# Tuning a minibinder against an ArsR family regulator

The starting design is a 65-residue minibinder that lays its first strand and first helix against a mostly helical surface of an ArsR family transcriptional regulator from Planctomycetota.

Starting binder: NILRLRIPFSPLAIKLFAYVAAGLDPVDAKELEKQIMKAYKAGELKKGKKYTFKANGKTIEIEFD

Target: MATQTKARPGSGKSGRAGSTKTQRSNSGNSETAIDEMFRAFSDRTRLRILNLLLRGEMCVGDLVSILEMSQPRVSQHLSCLRNSGLVVGRREGQWNHYSLAKPNSPFHRQLLKCLKLASAEMPESEQDEQRADALDHDGHCCS

Co-folded model of the target and the binder:
């Protein structure tokens, strides 16, 4: 029987480990920039935040209201997204605002394109959009 | 070229990776996700091991965190 297109696990051993184990452990941080960005992207709450920011810049108070999460939790997620390069922060008075960072690499652009596709399959997306629409109508927390 | 990525050991990360690796084609992404998820649910994938997949004519190497 011919082999299917089934994915195969690689060999039980990667090829010669020729780099990371023989170098200082610190060097992994710069080579893991795409790993850090993907990890920040790969969280259900952070995907909700990123999807909301497709609408434009939003303040932390509005995000808290829409997500129905405590402000410290939302702020931790925003910090993770900012540190990965996926969002940028802006202070205006006593309020912090966030927006999607301009993509700075092909991988970053790919993640942003994936965001719309991934969000379409998340059940939270419709509720989040409805709550955001309600804030547009009834008034934002930070205006 | 080879896409090398370390991803969380979770179904969400596998799904998102499949979309990225498949060039955002939903049909190819779902097929790639199905392949990886089958191995994940069967206990064939382990943290710290590298795995190779083919998608869109590219070789893709992943390692789970």
């Amino acid at each position: 029987m011919a082999t299917q297109t089934k994915a195969r696990p690689g060999s039980g051993k990667s090829g010669r480990a020729g780099s990371t184990k023989t170098q200082r452990s610190n060097s992994g941080n710069s080579e893991t920039a795409i790993d850090e960005m993907f990890r920040a992207f790969s969280d259900r709450t952070r995907l909700r935040i990123l999807n909301l920011l497709l609408r434009g810049e939003m303040c932390v108070g509005d995000l808290v209201s829409i997500l129905e999460m405590s402000q410290p939790r939302v702020s931790q997620h925003l910090s993770c997204l900012r540190n990965s390069g996926l969002v940028v922060g802006r202070r205006e008075g006593q309020w912090n605002h966030y927006s999607l960072a301009k993509p700075n690499s092909p991988f970053h652009r790919q993640l942003l394109k994936c965001l719309k596709l991934a969000s379409a399959e998340m059940p939270e997306s419709e509720q989040d959009e409805q709550r955001a629409d309600a804030l547009d109508h009834d008034g934002h927390c930070c205006s | 070229n080879i896409l090398r990525l370390r991803i969380p050991f979770s179904p969400l990360a596998i799904k998102l990776f499949a979309y990225v690796a498949a060039g955002l084609d939903p049909v190819d992404a779902k097929e790639l996700e199905k392949q990886i998820m089958k191995a994940y649910k069967a206990g064939e994938l382990k943290k710290g091991k590298k795995y190779t997949f083919k998608a869109n004519g590219k070789t893709i190497e992943i390692e789970f965190d």

Binder residues Leu5, Ile7, Pro8, Leu16 and Phe17 gather around target Phe38, while Tyr19, Val20 and Leu24 cover the area around target Cys114. Binder Lys15 and Asp65 form salt bridges with target Glu121 and Arg39, respectively.

All structures and outcomes here are computed predictions, untested by experiment. Each variant is compared with the parent sequence, the best binder so far, and its substitutions carry forward only if it improves on that parent.

## Y19F+Y51F

What is the predicted effect of Y19F+Y51F on binding?

Negative. Phe19 still touches target Cys114 and Leu117 but lacks the hydroxyl that hydrogen-bonds to Glu121, and the binder moves. Binder position 51, on the second strand, makes no lasting target contact, though it may share responsibility.

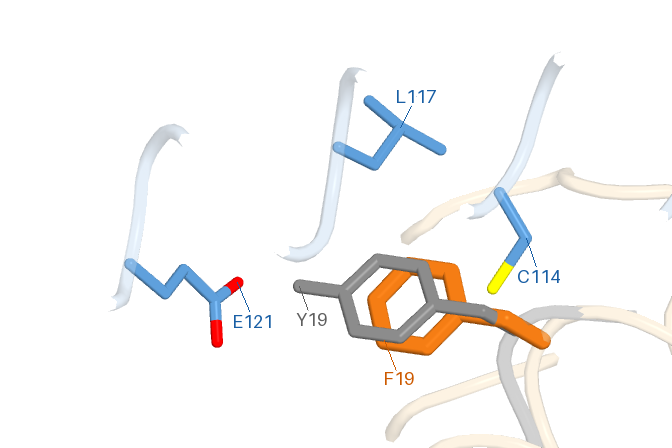
Y19F is shown beside target Cys114, Leu117 and Glu121, with the old side chain gray, the new one orange and target residues blue. The close-ups each come from a single predicted structure, whose polar contacts are dashed; the text goes by what most predictions agree on, which may be fewer bonds.

## Y19F+V20L+Q35K

Is Y19F+V20L+Q35K predicted to give a stronger binder, a weaker binder or no change?

No change. Leu20 reaches target Phe38 and Leu111, but the hydrogen bonds to target Gln110 and Glu121 disappear, and binder Phe17 leaves Phe38. Binder position 35 stays off the interface. The new hydrophobic contacts may offset the losses.

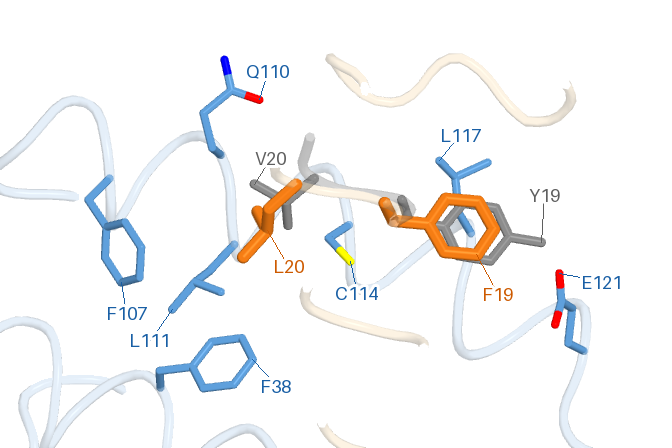
V20L and Y19F are shown with target Phe38, Phe107, Gln110, Leu111, Cys114, Leu117 and Glu121.

## K30L

After K30L, how well is the binder expected to bind?

Probably less well than before. Lys30, on the binder's second helix, only grazes target Glu121, and leucine has no lasting contact. The binder resettles, losing Val20's backbone hydrogen bond to target Gln110, although its Arg4 gains a salt bridge to target Glu31. Lysine may supply useful attraction near the acidic Glu121.

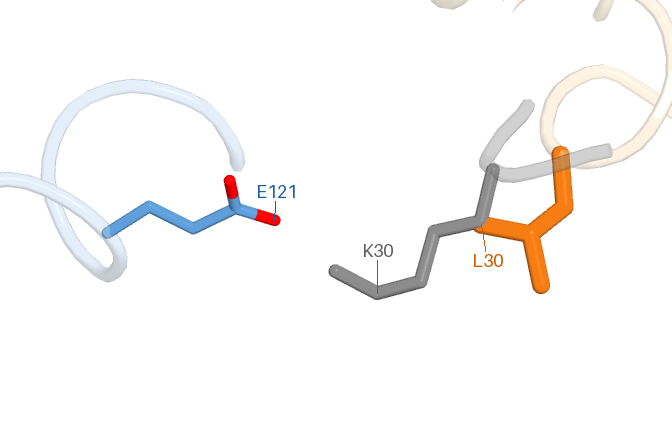
K30L is shown with target Glu121.

## L5A

Does L5A reduce the binder's predicted affinity?

Yes, it seems to decrease. Leu5, on the first strand, rests against target Ile34, Phe38 and Phe107, whereas alanine merely brushes Asp35. The binder shifts and loses its hydrogen bond to target Gln110. A methyl group is probably too short to cover this hydrophobic patch.

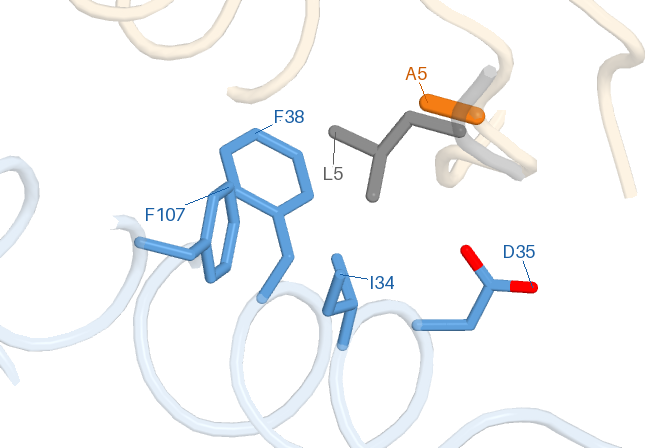
L5A is shown with target Ile34, Asp35, Phe38 and Phe107.

## A13G+Y19W

Imagine a variant differing from the parent sequence only by A13G+Y19W. How does its modelled affinity compare?

It is lower. Trp19 spreads over target Cys114, Leu117, Ala118 and Glu121 without tyrosine's hydrogen bond, and the binder repositions. Gly13, like alanine, skims target Phe38 and Ser42. The bulky ring may fit poorly, or glycine may loosen the binder's helix.

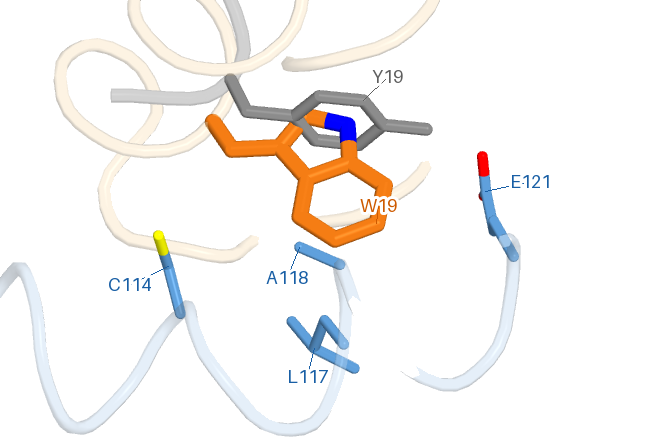
Y19W is shown with target Cys114, Leu117, Ala118 and Glu121.

## A13L+V20Y

What is the computed effect of A13L+V20Y on binding?

Strongly negative. No reliable bound arrangement emerges, so the new contacts are unknown. In the parent sequence, Ala13 lies close to target Phe38 and Ser42, and Val20 nestles against target Phe107, Gln110 and Cys114. Enlarging either could crowd the interface.

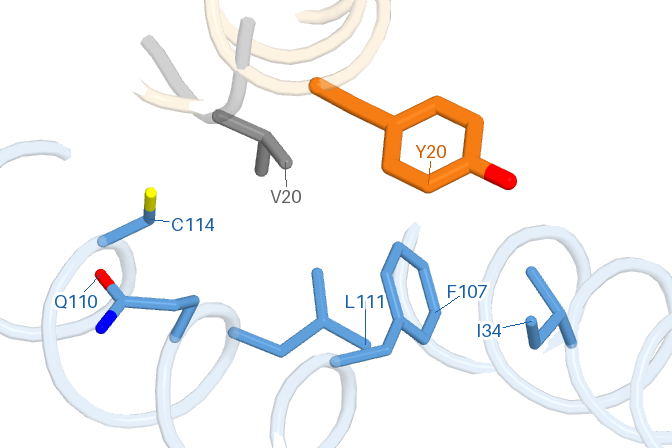
V20Y is shown with target Ile34, Phe107, Gln110, Leu111 and Cys114.

## R4Y+D65Y

Where do the predictions put R4Y+D65Y: stronger binder, weaker binder or no change?

Weaker binder. The terminal Asp65 trades its salt bridge with target Arg39 for tyrosine's hydrogen bond and packing. Binder position 4 remains marginal as the complex rearranges. Losing the charge pair is a plausible cause, but neither substitution is tried alone.

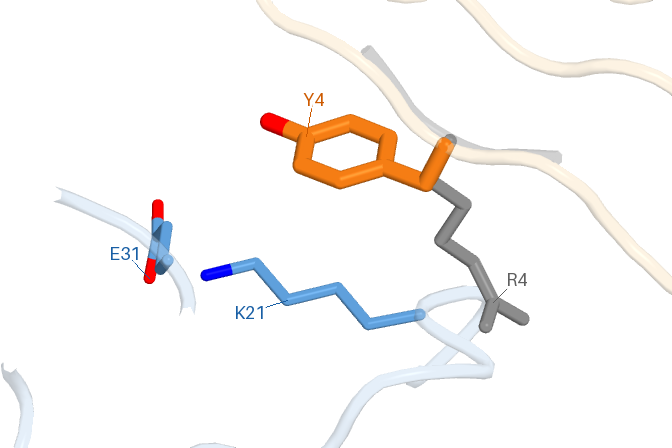
R4Y is shown with target Lys21 and Glu31.

## I7A+K15R

How well is the binder predicted to bind after I7A+K15R?

Probably about as well as before. Ala7 still meets target Phe38, and Arg15 preserves the salt bridge to target Glu121. That apparently suffices, even though the binder moves and its Leu5, Phe17 and Leu24 give up some packing.

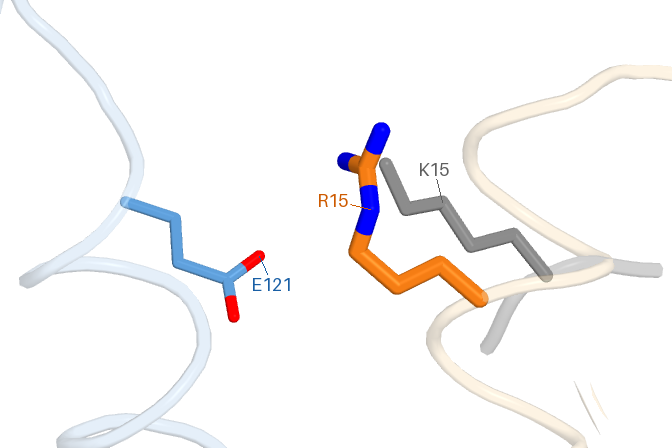
K15R is shown with target Glu121.

## A13S+Y19F

Is A13S+Y19F expected to reduce affinity?

Yes, affinity seems to fall. In the repositioned binder, Phe19 touches target Cys114 and Glu121 but loses Leu117 and the hydrogen bond. Ser13 places a polar group near target Phe38 without gaining firm contact. Either change could be responsible.

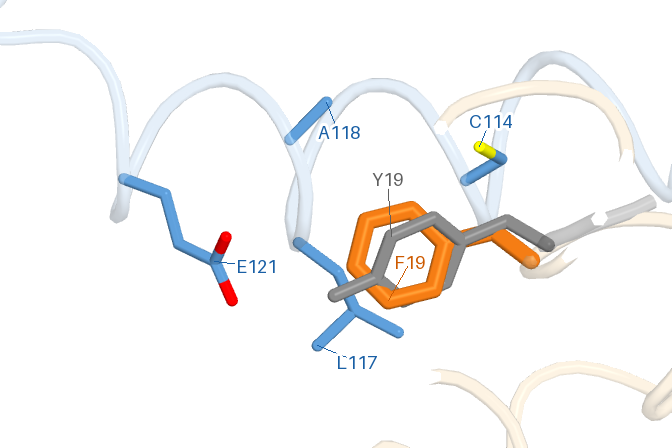
Y19F is shown with target Cys114, Leu117, Ala118 and Glu121.

## Y19R

If Y19R is the only difference from the parent sequence, how does predicted affinity compare?

It is lower. Arg19 forms a salt bridge with target Glu121 and keeps Cys114, but leaves Leu117 as the binder shifts. A charge pair here apparently cannot repay the lost hydrophobic packing.

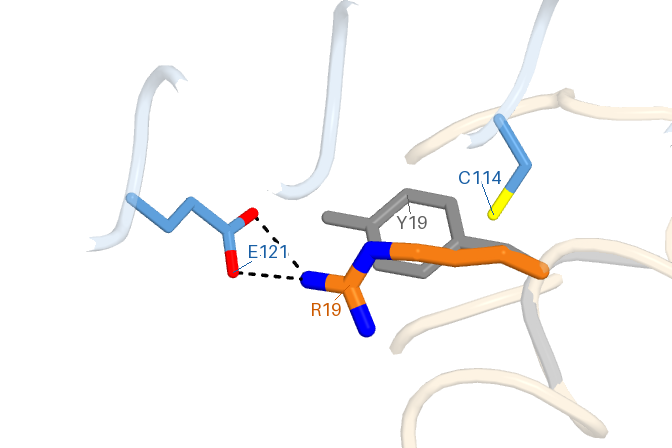
Y19R is shown with target Cys114 and Glu121, with the old binder overlaid on the new pose.

## Y19L

What is the modelled effect of Y19L on binding?

Positive. Leu19 keeps contact with target Cys114 and Leu117 while the binder adjusts, so the hydrogen bond to Glu121 appears dispensable. A nonaromatic hydrophobic side chain may fit this patch better than a rigid ring. This variant becomes the parent sequence.

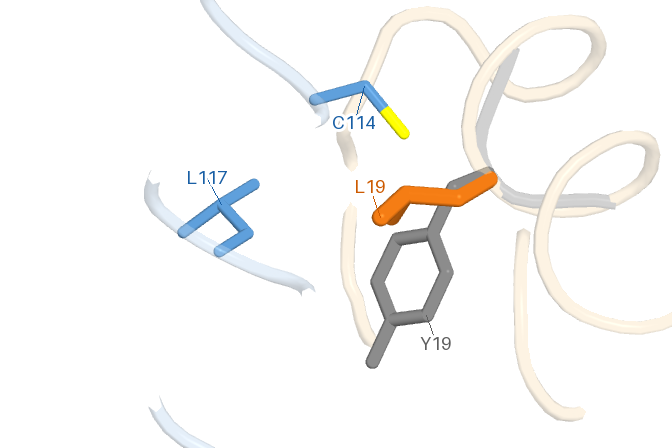
Y19L is shown with target Cys114 and Leu117, with the old binder overlaid on the new pose.

## R4H+L24M

Which prediction fits R4H+L24M: stronger binder, weaker binder or no change?

Weaker binder. Met24 retains leucine's contacts with target Gln110, Lys113, Cys114 and Leu117, but the binder moves and its Leu19 comes away from Cys114 and Leu117, which may explain the decline. His4 also loses arginine's glancing contact with target Ile34.

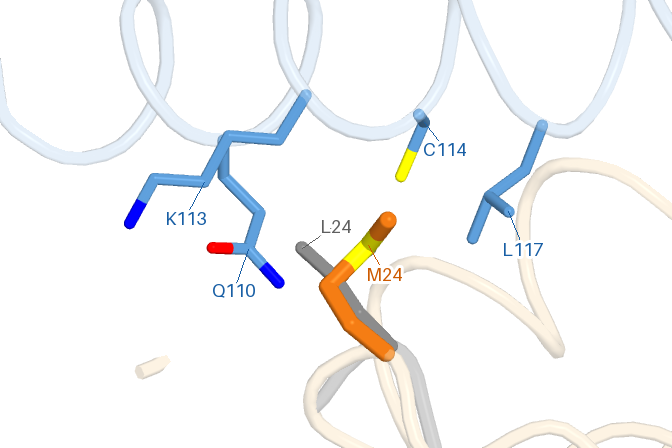
L24M is shown with target Gln110, Lys113, Cys114 and Leu117, with the old binder overlaid on the new pose.

## I2P+L19Q

After I2P+L19Q, how well is the binder expected to bind?

Probably less well than before. Gln19 only brushes the patch that leucine covers, and binder Leu24 loses target Lys113, Cys114 and Leu117, although Val20 gains packing against target Gln110. Glutamine's polar amide likely suits this surface poorly, but Pro2, off the interface, may contribute.

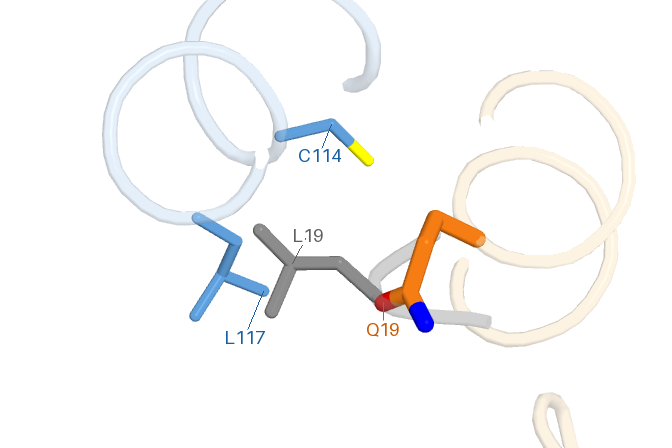
L19Q is shown with target Cys114 and Leu117.

## A13V+T52Y

Does A13V+T52Y reduce computed affinity?

Yes, it seems to drop sharply. Val13 presses against target Phe38, which alanine only grazes. The binder shifts, separating its Pro8 from Phe38 and its Leu12 from target Asp43, despite a new backbone hydrogen bond to target Arg39. Valine may act as a wedge, though an indirect effect of binder Tyr52 remains possible.

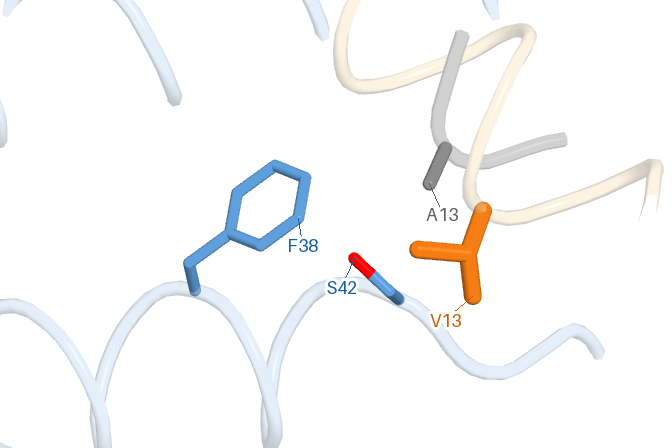
A13V is shown with target Phe38 and Ser42.

## L5K+A55V

Picture the parent sequence with just L5K+A55V added. How does its predicted affinity compare?

It is far lower, and the binder cannot be placed with confidence. Lysine puts a charge where Leu5 meets target Ile34, Phe38 and Phe107, a likely mismatch given the L5A result. Binder Ala55 lies off the interface, but replacing it could also matter.

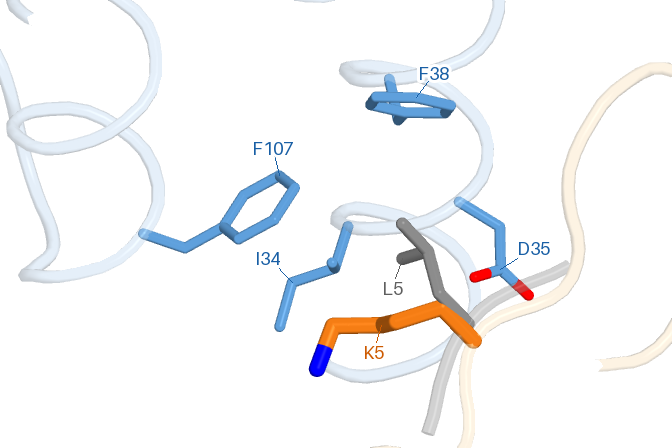
L5K is shown with target Ile34, Asp35, Phe38 and Phe107.

## I7Y+F17M

What is the predicted effect of I7Y+F17M on binding?

Strongly negative. Binder Ile7 and Phe17 both lean on target Phe38, and the variant yields no trustworthy complex. Since alanine appears tolerated at position 7, tyrosine may be too bulky there, although losing the Phe17 ring could also disturb the cluster.

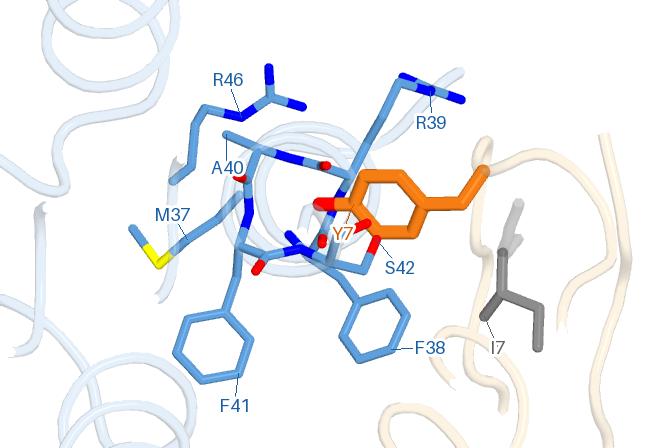
I7Y is shown near target Phe38, Arg39, Phe41 and Ser42, with the variant overlaid on the earlier design's pose.

## E44K+K47R+I60F

Is E44K+K47R+I60F modelled as a stronger binder, a weaker binder or no change?

Stronger binder. None of these positions, in a binder loop and the third strand, holds a lasting target contact before or after. Elsewhere, binder Arg4 gains target Glu31 while Phe17 leaves target Phe38. The contacts do not explain the gain. All three substitutions join the parent sequence.

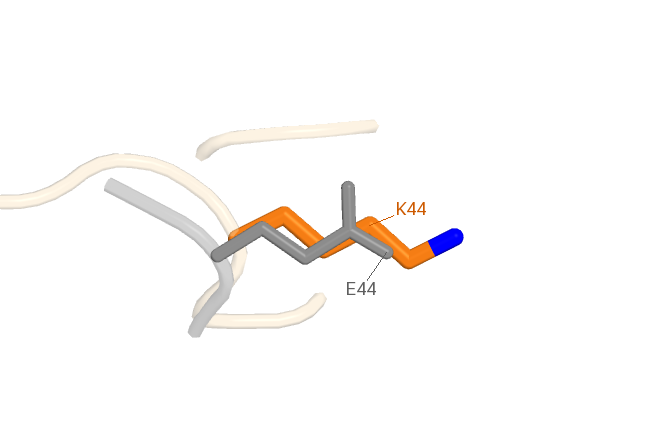
E44K is shown with no target residue close enough to draw.

## L19M+D25E

After L19M+D25E, how well is the binder predicted to bind?

Probably better than before. Leu19 touches only target Cys114 in this parent, whereas Met19 also reaches Leu117 and Ala118. As the binder resettles, its Phe17 and Val20 regain target Phe38 and Phe107, respectively, while some other contacts lapse. Methionine's flexible reach plausibly helps, but binder Glu25, off the interface, may share the credit. Both substitutions are kept.

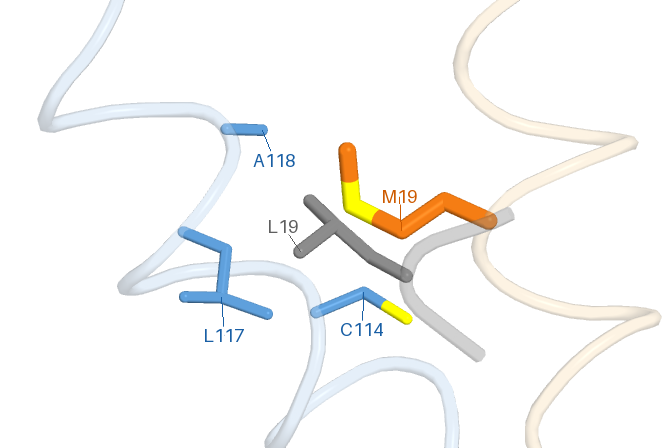
L19M is shown with target Cys114, Leu117 and Ala118.

## Y19M+D25E+E44K+K47R+I60F

The best design overall carries these substitutions and is predicted to bind far better than the starting design.

Final binder: NILRLRIPFSPLAIKLFAMVAAGLEPVDAKELEKQIMKAYKAGKLKRGKKYTFKANGKTFEIEFD

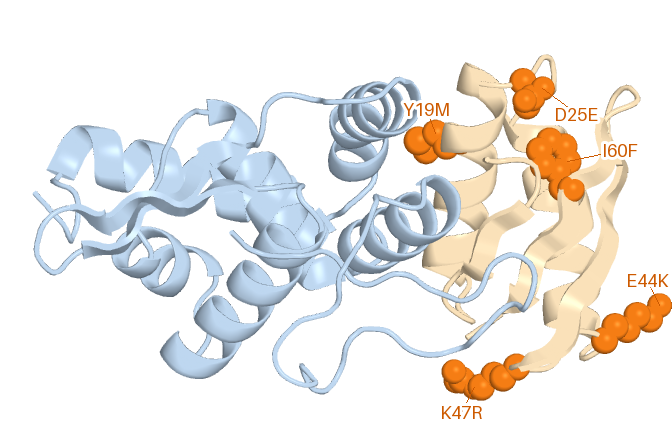
The final complex shows the target in pale blue and the binder in pale orange, with side chains that differ from the start as orange spheres.

The predictions favor hydrophobic coverage of two neighboring target patches. Binder Leu5, Ile7, Pro8, Leu16 and Phe17 surround target Phe38, while binder positions 19, 20 and 24 cover the surface from target Phe107 to Ala118. Position 5 does best with leucine's nonpolar bulk, and position 19 with a nonaromatic hydrophobic residue such as leucine or methionine. At the edges, the best design keeps Leu12 against target Leu47, a backbone hydrogen bond from Arg6 to target Asp35, and positive Arg4 and Lys15 opposite target Glu31 and Glu121.

The predictions disfavor alanine at binder position 5, arginine at 19 and leucine in place of Lys30. Less certainly, because the evidence comes from combined substitutions, they favor keeping Ala13 and Asp65, and avoiding charge at position 5, glutamine or tryptophan at 19, and tyrosine at 7 or 20.